# Mutating a minibinder against a DUF305 protein

Target, a DUF305 domain-containing protein from Nibrella (possibly one domain of it): MSMTINIKRLYAIGLVGLSLAGFSVSASLAQLKPTPKVSGKTMATAKTGVVADQLMESVTHMMDKLNTMRFSGDPDFDYVFMVRTHHLAEIDLSQEVVNTVKSDSLQQLATALINRKQKEVNQLEDALKQIRPSRANQAFVQAQNQQLAAMKLNFQNGMLEKKLTGRVDEDYATIMLEHQRDAIDMTQNYLKYGKNQNLLALARQLLANAQADTRQFKTLVKQEKIGN

Starting minibinder, 91 residues: MRRKRSREEIEEIAEEVLEELREEAEEFRKEEGDMSDKEYRRFLRMFLITAVVLFSDFTAEDKKAFVREVLAELGEEELYEELAKDVDFLR

Computed backbone of the complex, before any changes:
Amino acid sequence: MSMTINIKRLYAIGLVGLSLAGFSVSASLAQLKPTPKVSGKTMATAKTGVVADQLMESVTHMMDKLNTMRFSGDPDFDYVFMVRTHHLAEIDLSQEVVNTVKSDSLQQLATALINRKQKEVNQLEDALKQIRPSRANQAFVQAQNQQLAAMKLNFQNGMLEKKLTGRVDEDYATIMLEHQRDAIDMTQNYLKYGKNQNLLALARQLLANAQADTRQFKTLVKQEKIGN
Amino acid sequence: MRRKRSREEIEEIAEEVLEELREEAEEFRKEEGDMSDKEYRRFLRMFLITAVVLFSDFTAEDKKAFVREVLAELGEEELYEELAKDVDFLR
Repeated sequence: MSMTINIKRLYAIGLVGLSLAGFSVSASLAQLKPTPKVSGKTMATAKTGVVADQLMESVTHMMDKLNTMRFSGDPDFDYVFMVRTHHLAEIDLSQEVVNTVKSDSLQQLATALINRKQKEVNQLEDALKQIRPSRANQAFVQAQNQQLAAMKLNFQNGMLEKKLTGRVDEDYATIMLEHQRDAIDMTQNYLKYGKNQNLLALARQLLANAQADTRQFKTLVKQEKIGN
Repeated sequence: MRRKRSREEIEEIAEEVLEELREEAEEFRKEEGDMSDKEYRRFLRMFLITAVVLFSDFTAEDKKAFVREVLAELGEEELYEELAKDVDFLR
């Protein structure tokens, strides 16, 4: 007997749009991409603050989503939505800089991350099909709230912004290293409380991937003297 | 590609999702026991957010109409504003 949501019925309802995001996916024209003023795409202006502001906008949007999300207290369910939100921010940030970073190696890493993180988002969404609702776990809720408070302190209260220099390669690497640390922490917390075996296996893979990403960014920063 | 759904389509989809919700709620009761009102609202939120995430073909307005229809059928219309705080496309 299965306690899963009847995925065939939900999947059939949504199937037509799954792979066809080739045109405007929102009714709001202004929300597809940053406006020309905001989406100057690092117009290579003389003002270093524009690049840092664009990158911080993505982080701010992520934190706004996470701070307002009413998490259920179910570890499996909450991990999926927390990490999915976090991954989407990483994809957005990487897409914002992929054509403007100066290091070829950093450009290749950003491109690979966009592709792999999208596949991981799809895996997280697929995992929702197998999660069975359970009662809230208060120890998990407490740990998750502590995690979100630490992220808020880092990403919204000015601590990260003070580290940014306006040089796109440095700023991208700085922000992404903070993201990987958070992904590692989120996933280690989840692994203490998770119940769904398929999601636990995915989470272990995501942990290994975040650790590898951390090593790749640190290696590139050192080898290419990004930030010297 | 987005497709605007008719009101009748949204209502039909909502009824199918409600059938699934009732089945999942019954399975929860068998394994976890009865839900308090607070637990029921949590369960409903989890289920609706899951459905909306999987509905990639829906416009933002269709997702709003769908969620409103399900909540209306359940007599929980006041929960819409709480859901909208958590889910960008409901705002």

The target site included hydrophobic helical residues such as F77, F81 and L128, charged ones such as R84 and E125, and loops spanning M69–D74 and R132–A136. All structures and outcomes here were computed, and none was tested experimentally.

The starting binder had no reliably modelled binding position. Each trial mutated the parent sequence, meaning the best binder so far, which was replaced only when a variant improved on it.

## 1. F28Y and F47H

The binder's F28 lay in helix 1 and F47 in helix 2, neither with assignable contacts. Together the mutations were predicted to be helpful, and both were kept. H47 packed against target P133, while Y28 grazed target P133–R135. More polar rings may have suited this loop, though neither mutation was tried alone.

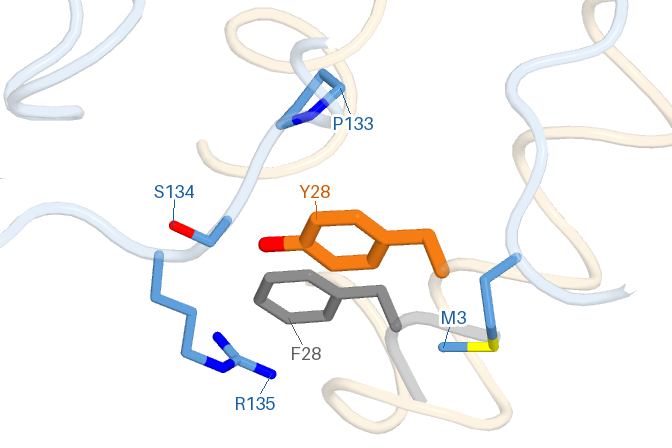
F28Y beside target P133, S134 and R135, with the old side chain gray, the new one orange and target residues blue. Dashes in these pictures mark polar contacts in a single prediction; some don't hold up in repeat predictions, and the text doesn't count them.

## 2. M46I

In helix 2, M46 rested against target S72, D74, F77 and P133. Predicted binding was reduced, and the binder lost its well-defined placement. In this sequence, branched isoleucine may have fitted less readily than flexible methionine.

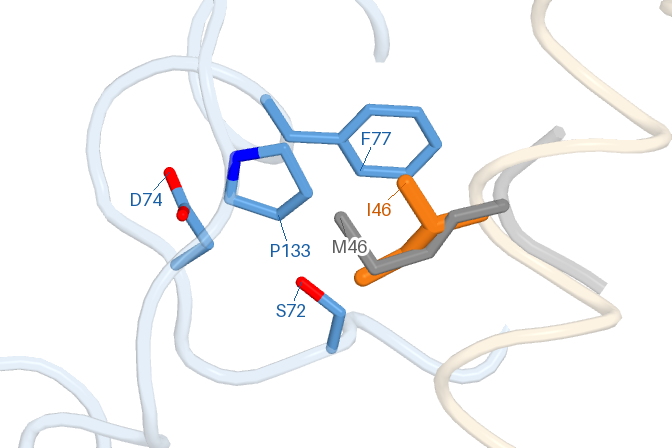
M46I with target S72, D74, F77 and P133.

## 3. V53L, L54R and D86G

On helix 2, V53 contacted target F81, E125 and L128, and L54 contacted target Y11 and K129. D86, in helix 4, brushed target T68–R70. Predicted affinity was much lower, with no dependable model of the complex. Arginine near the target's K129 could have been repelled, or glycine could have loosened helix 4.

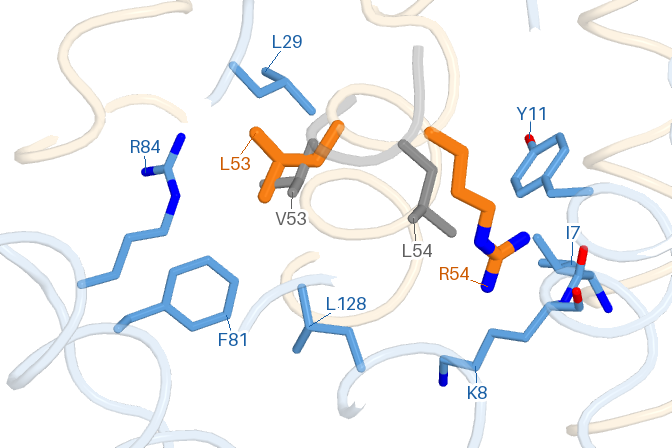
V53L and L54R, laid onto the parent's pose, near target Y11, F81, R84 and L128.

## 4. F55R and S56K

Both positions lay in the loop after helix 2, where F55 touched target V16 and S56 had no stable partner. The pair was expected to help and entered the parent sequence. The binder docked differently, leaving R55 without a lasting contact. K56 formed a salt bridge with target E125, which may have outweighed its proximity to the positive target R84.

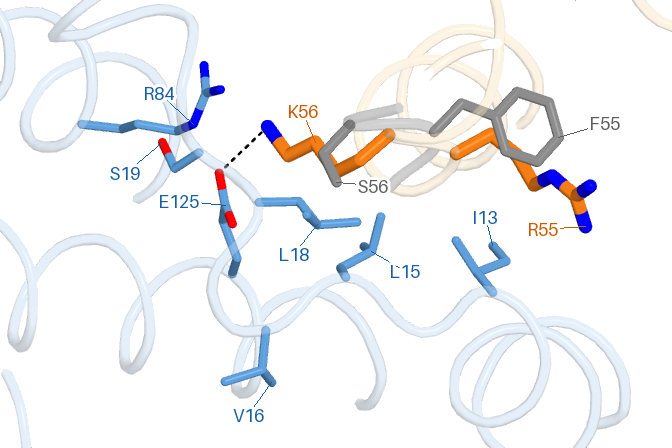
S56K and F55R with target V16, R84 and E125.

## 5. F89L

F89, in helix 4, made no consistent contact with the target. Predicted binding was greatly improved, and leucine was carried forward. In a new binding orientation, L89 packed against target K65, T68 and M69. The smaller aliphatic side chain probably nestled where a rigid ring could not.

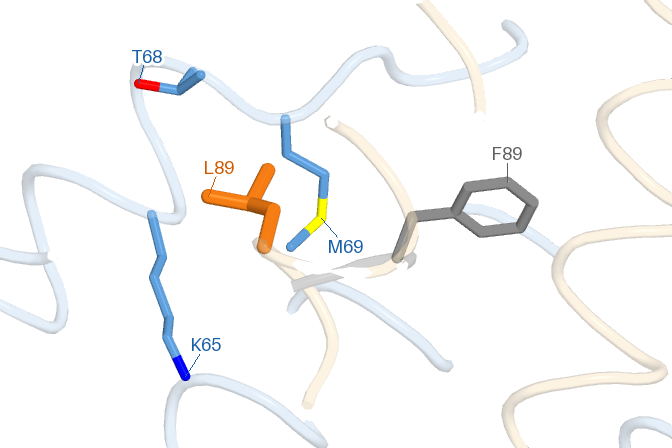
F89L near target K65, T68 and M69, with the old binder laid onto the new pose.

## 6. H47I and E82D

H47 leaned on target P133, while E82 in helix 4 packed and formed a salt bridge with target R70. The mutations were predicted to be harmless but offered no gain, so the parent stood. Both replacements only skimmed those partners, suggesting that neither original contact was essential.

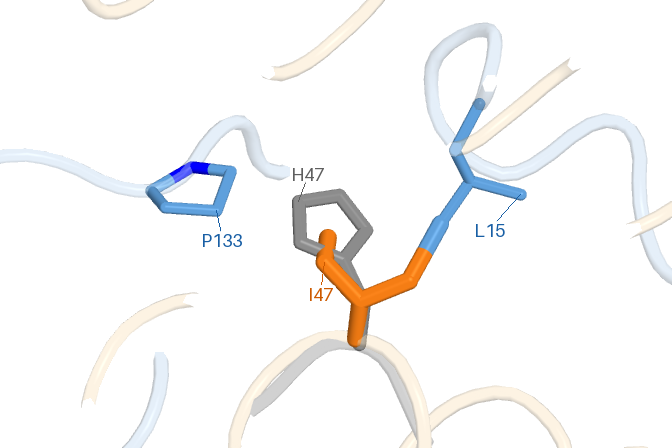
H47I near target L15 and P133, with the old binder laid onto the new pose.

## 7. L21A, I49L and K56S

L21 in helix 1 had no steady partner, I49 in helix 2 packed against target F81, and K56 paired with target E125. This combination was expected to hurt. S56 lost the salt bridge, L49 hardly reached target F81, and the binder's Y28 and E32 slipped off target P133 and S134. Any of these losses could have contributed.

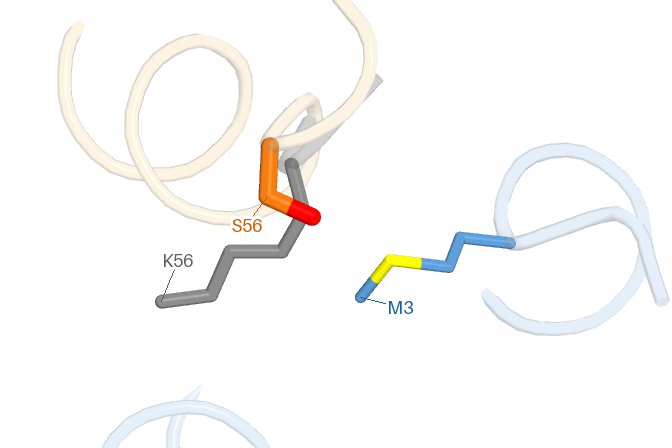
K56S with target M3, the old binder laid onto the new pose.

## 8. R2K

R2, at the binder's N-terminus, had no persistent target contact. Predicted binding was essentially unchanged, and the parent was retained. K2 found no partner either, as might be expected of a charge-preserving swap outside the interface.

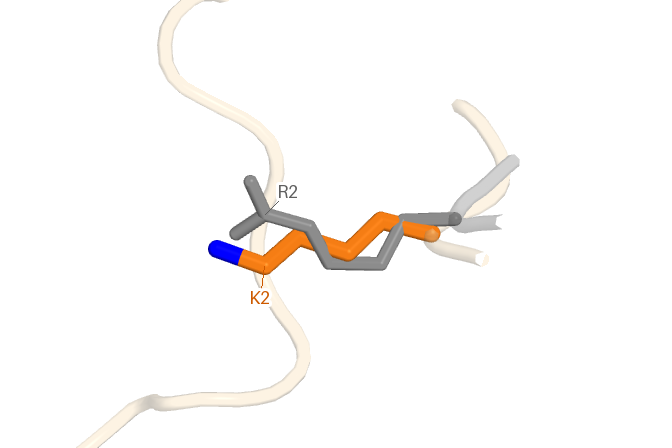
R2K, with the old binder laid onto the new pose and no target residue close enough to draw.

## 9. E39M and Y40A

In helix 2, E39 formed a salt bridge with target R135, while Y40 made no regular contact. The variant's predicted affinity was lower. M39 packed against target P133 and S134, and A40 remained unengaged. The binder's Y28 lost those same two partners, and its E27 lost a salt bridge to target R132. New packing apparently did not repay the missing charge pairs.

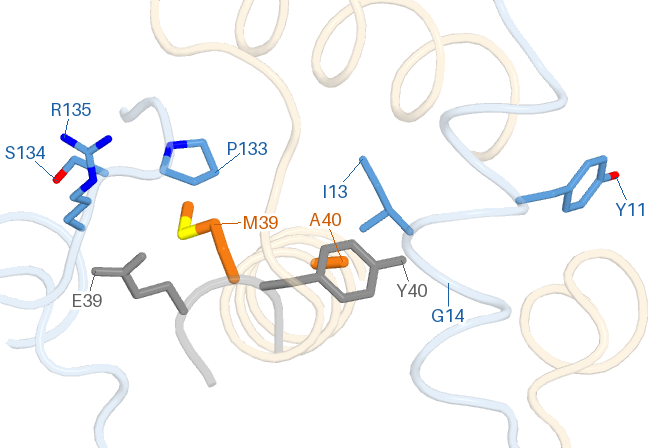
Y40A and E39M with target Y11, P133, S134 and R135.

## 10. E15A and L89F

E15 in helix 1 lacked a stable partner, whereas L89 sat against target K65, T68 and M69. These mutations were predicted to be very harmful. A15 just reached target L20, F89 lost the leucine's contacts, and the binder's D86 lost its salt bridge to target R70. Given trial 5, phenylalanine was the likelier cause.

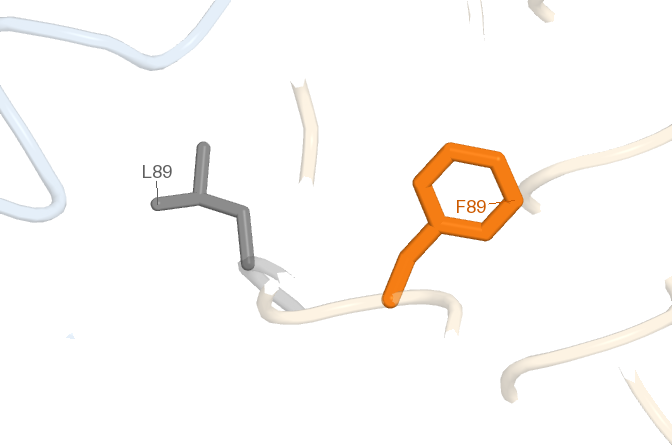
L89F, with the old binder laid onto the new pose and no target residue within drawing range.

## 11. L21A and D86Q

L21 made no sustained target contact, and D86 was paired with target R70. Predicted binding was sharply reduced. The binder adopted another orientation, with A21 still unengaged and Q86 against target M69 and F81. Losing the negative charge plausibly mattered, although L21A, also present in trial 7, may have weakened the binder's own packing.

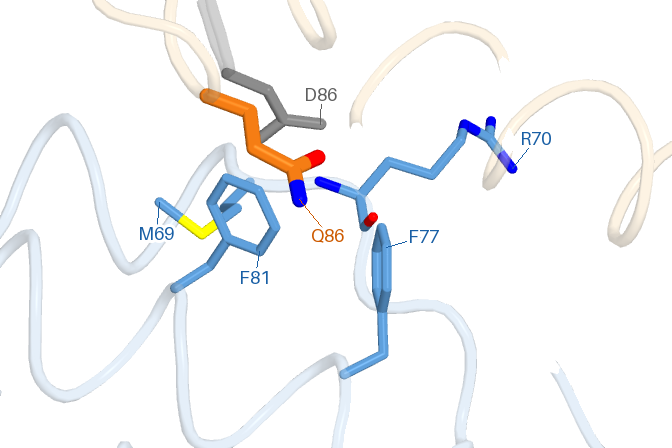
D86Q near target M69, R70, F77 and F81, with the old binder laid onto the new pose.

## 12. L54I, L89M and L90F

L54 contacted target E125 and K129, and L89 contacted target K65, T68 and M69. L90, just past helix 4, packed against target M69 and F81 and made a backbone hydrogen bond to target R84. Predicted affinity stayed about level, so the parent remained. I54 kept only target K129, M89 made a backbone hydrogen bond to target K65, and F90 preserved the leucine's contacts. Extra packing by the binder's I49 and V53 may have offset the losses.

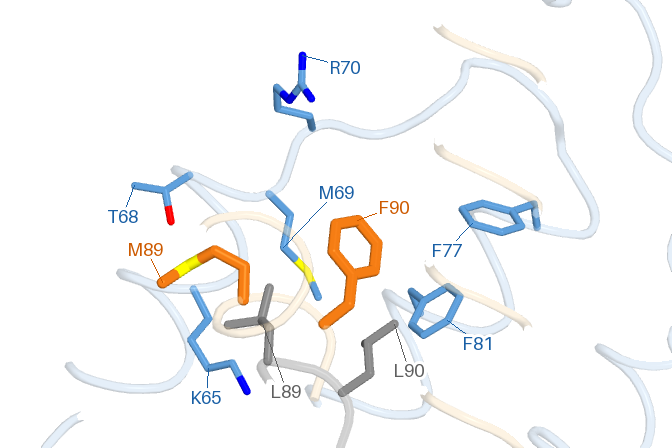
L90F and L89M with target K65, T68, M69 and F81.

## 13. R2K, S36D and M46I

Neither R2 nor S36, in the loop before helix 2, had a steady partner. M46 touched target S72, D74, F77 and P133. The set was predicted to be helpful and became the parent sequence. K2 remained free, D36 grazed target Y11, and I46 kept all its predecessor's partners except D74. The binder's E32, G33 and E39 gained contacts with target R135, though E32 lost its salt bridge there.

R2K alone had been neutral, and M46I alone unfavorable in an earlier parent. S36D or the changed background may explain the difference, but no variant separated them.

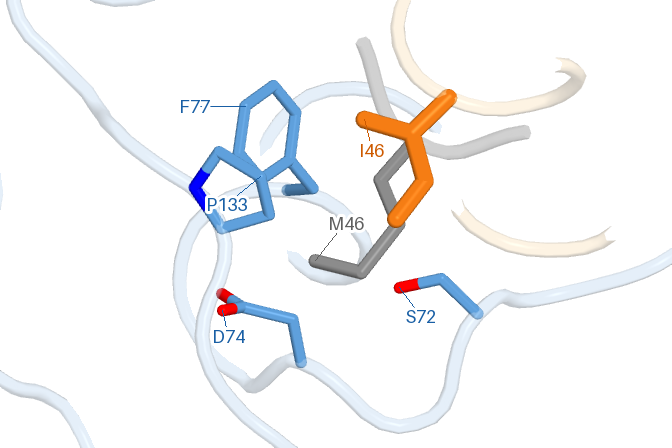
M46I with target S72, D74, F77 and P133.

## 14. H47W and L74W

H47 rested on target P133, and L74 in helix 3 on target L10. Introducing both tryptophans was expected to hurt. W47 had no lasting contact, and W74 only brushed target Y11. One or both large rings may have been too bulky for these positions.

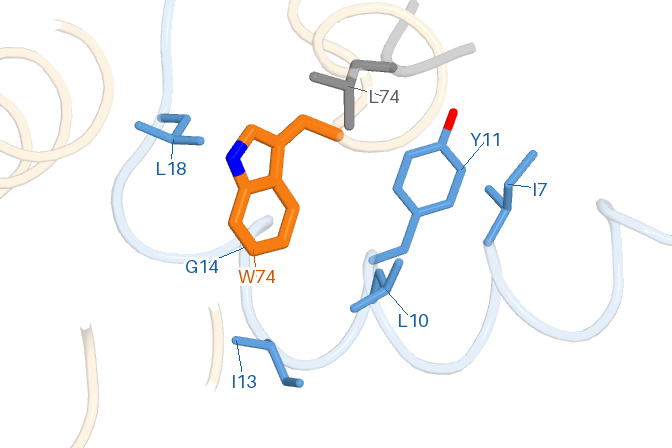
L74W near target I7, L10 and Y11.

## 15. E20Y and R55P

The binder's E20, in helix 1, lightly touched target L20 and F23, while R55 had no consistent partner. Predicted binding was reduced. The binder docked differently, with neither new residue engaged. Direct contacts did not explain this, though proline may have constrained the loop carrying K56.

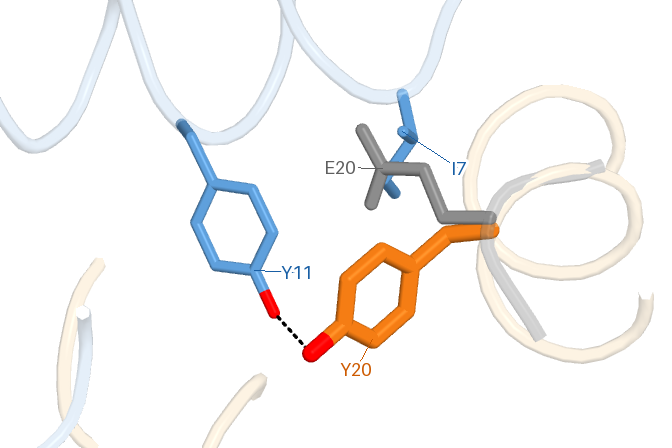
E20Y near target I7 and Y11, with the old binder laid onto the new pose.

## 16. E32L and R45D

E32, in helix 1, packed against target S134 and R135 and hydrogen-bonded to the latter. R45, in helix 2, lay against target R70 despite their like charges. Predicted affinity was far lower, even though D45 formed a salt bridge with target R70. L32 kept the packing and its backbone hydrogen bond but lost the side-chain bond to the backbone of target R135. The binder's G33 and I46 also lost contacts with that loop, so a loosened grip there may have outweighed the new charge pair.

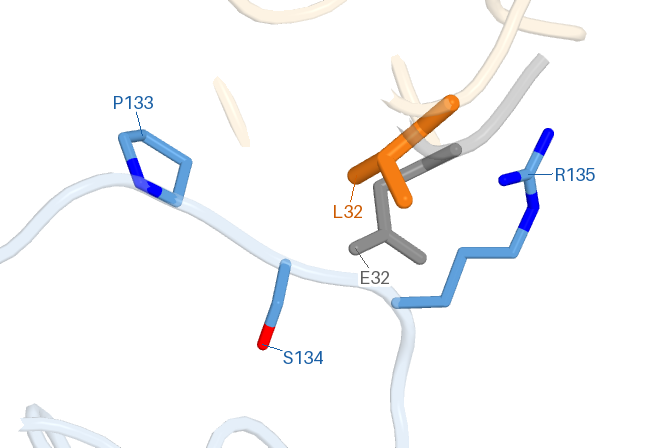
E32L with target P133, S134 and R135.

## What the target wants

The best design came from trial 13 and was predicted to bind far better than the start, with a confidently modelled interface. It carried R2K, F28Y, S36D, M46I, F47H, F55R, S56K and F89L.

Final sequence: MKRKRSREEIEEIAEEVLEELREEAEEYRKEEGDMDDKEYRRFLRIHLITAVVLRKDFTAEDKKAFVREVLAELGEEELYEELAKDVDLLR

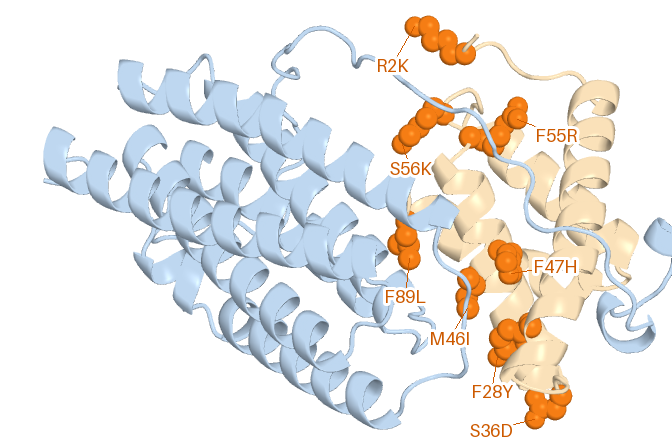
The final complex, with the target pale blue, the binder pale orange and side chains that differ from the start as orange spheres.

The predictions favor leucine at binder position 89, against target K65, T68 and M69, the clearest single gain; methionine was tolerated in combination. Aliphatic binder residues at 46, 49, 53 and 54 cover target F77, F81, E125 and K129, while Y28 and H47 rest on target P133.

Around this packing, the models favor complementary polar groups: binder K56 for target E125, D86 for target R70, E27 for target R132, and E32 and E39 for target R135.

They disfavor phenylalanine at binder position 89. Variants with tryptophans at 47 and 74, or without the charges at 32, 39, 56 or 86, also fared worse, although each carried several mutations and no single one can be blamed.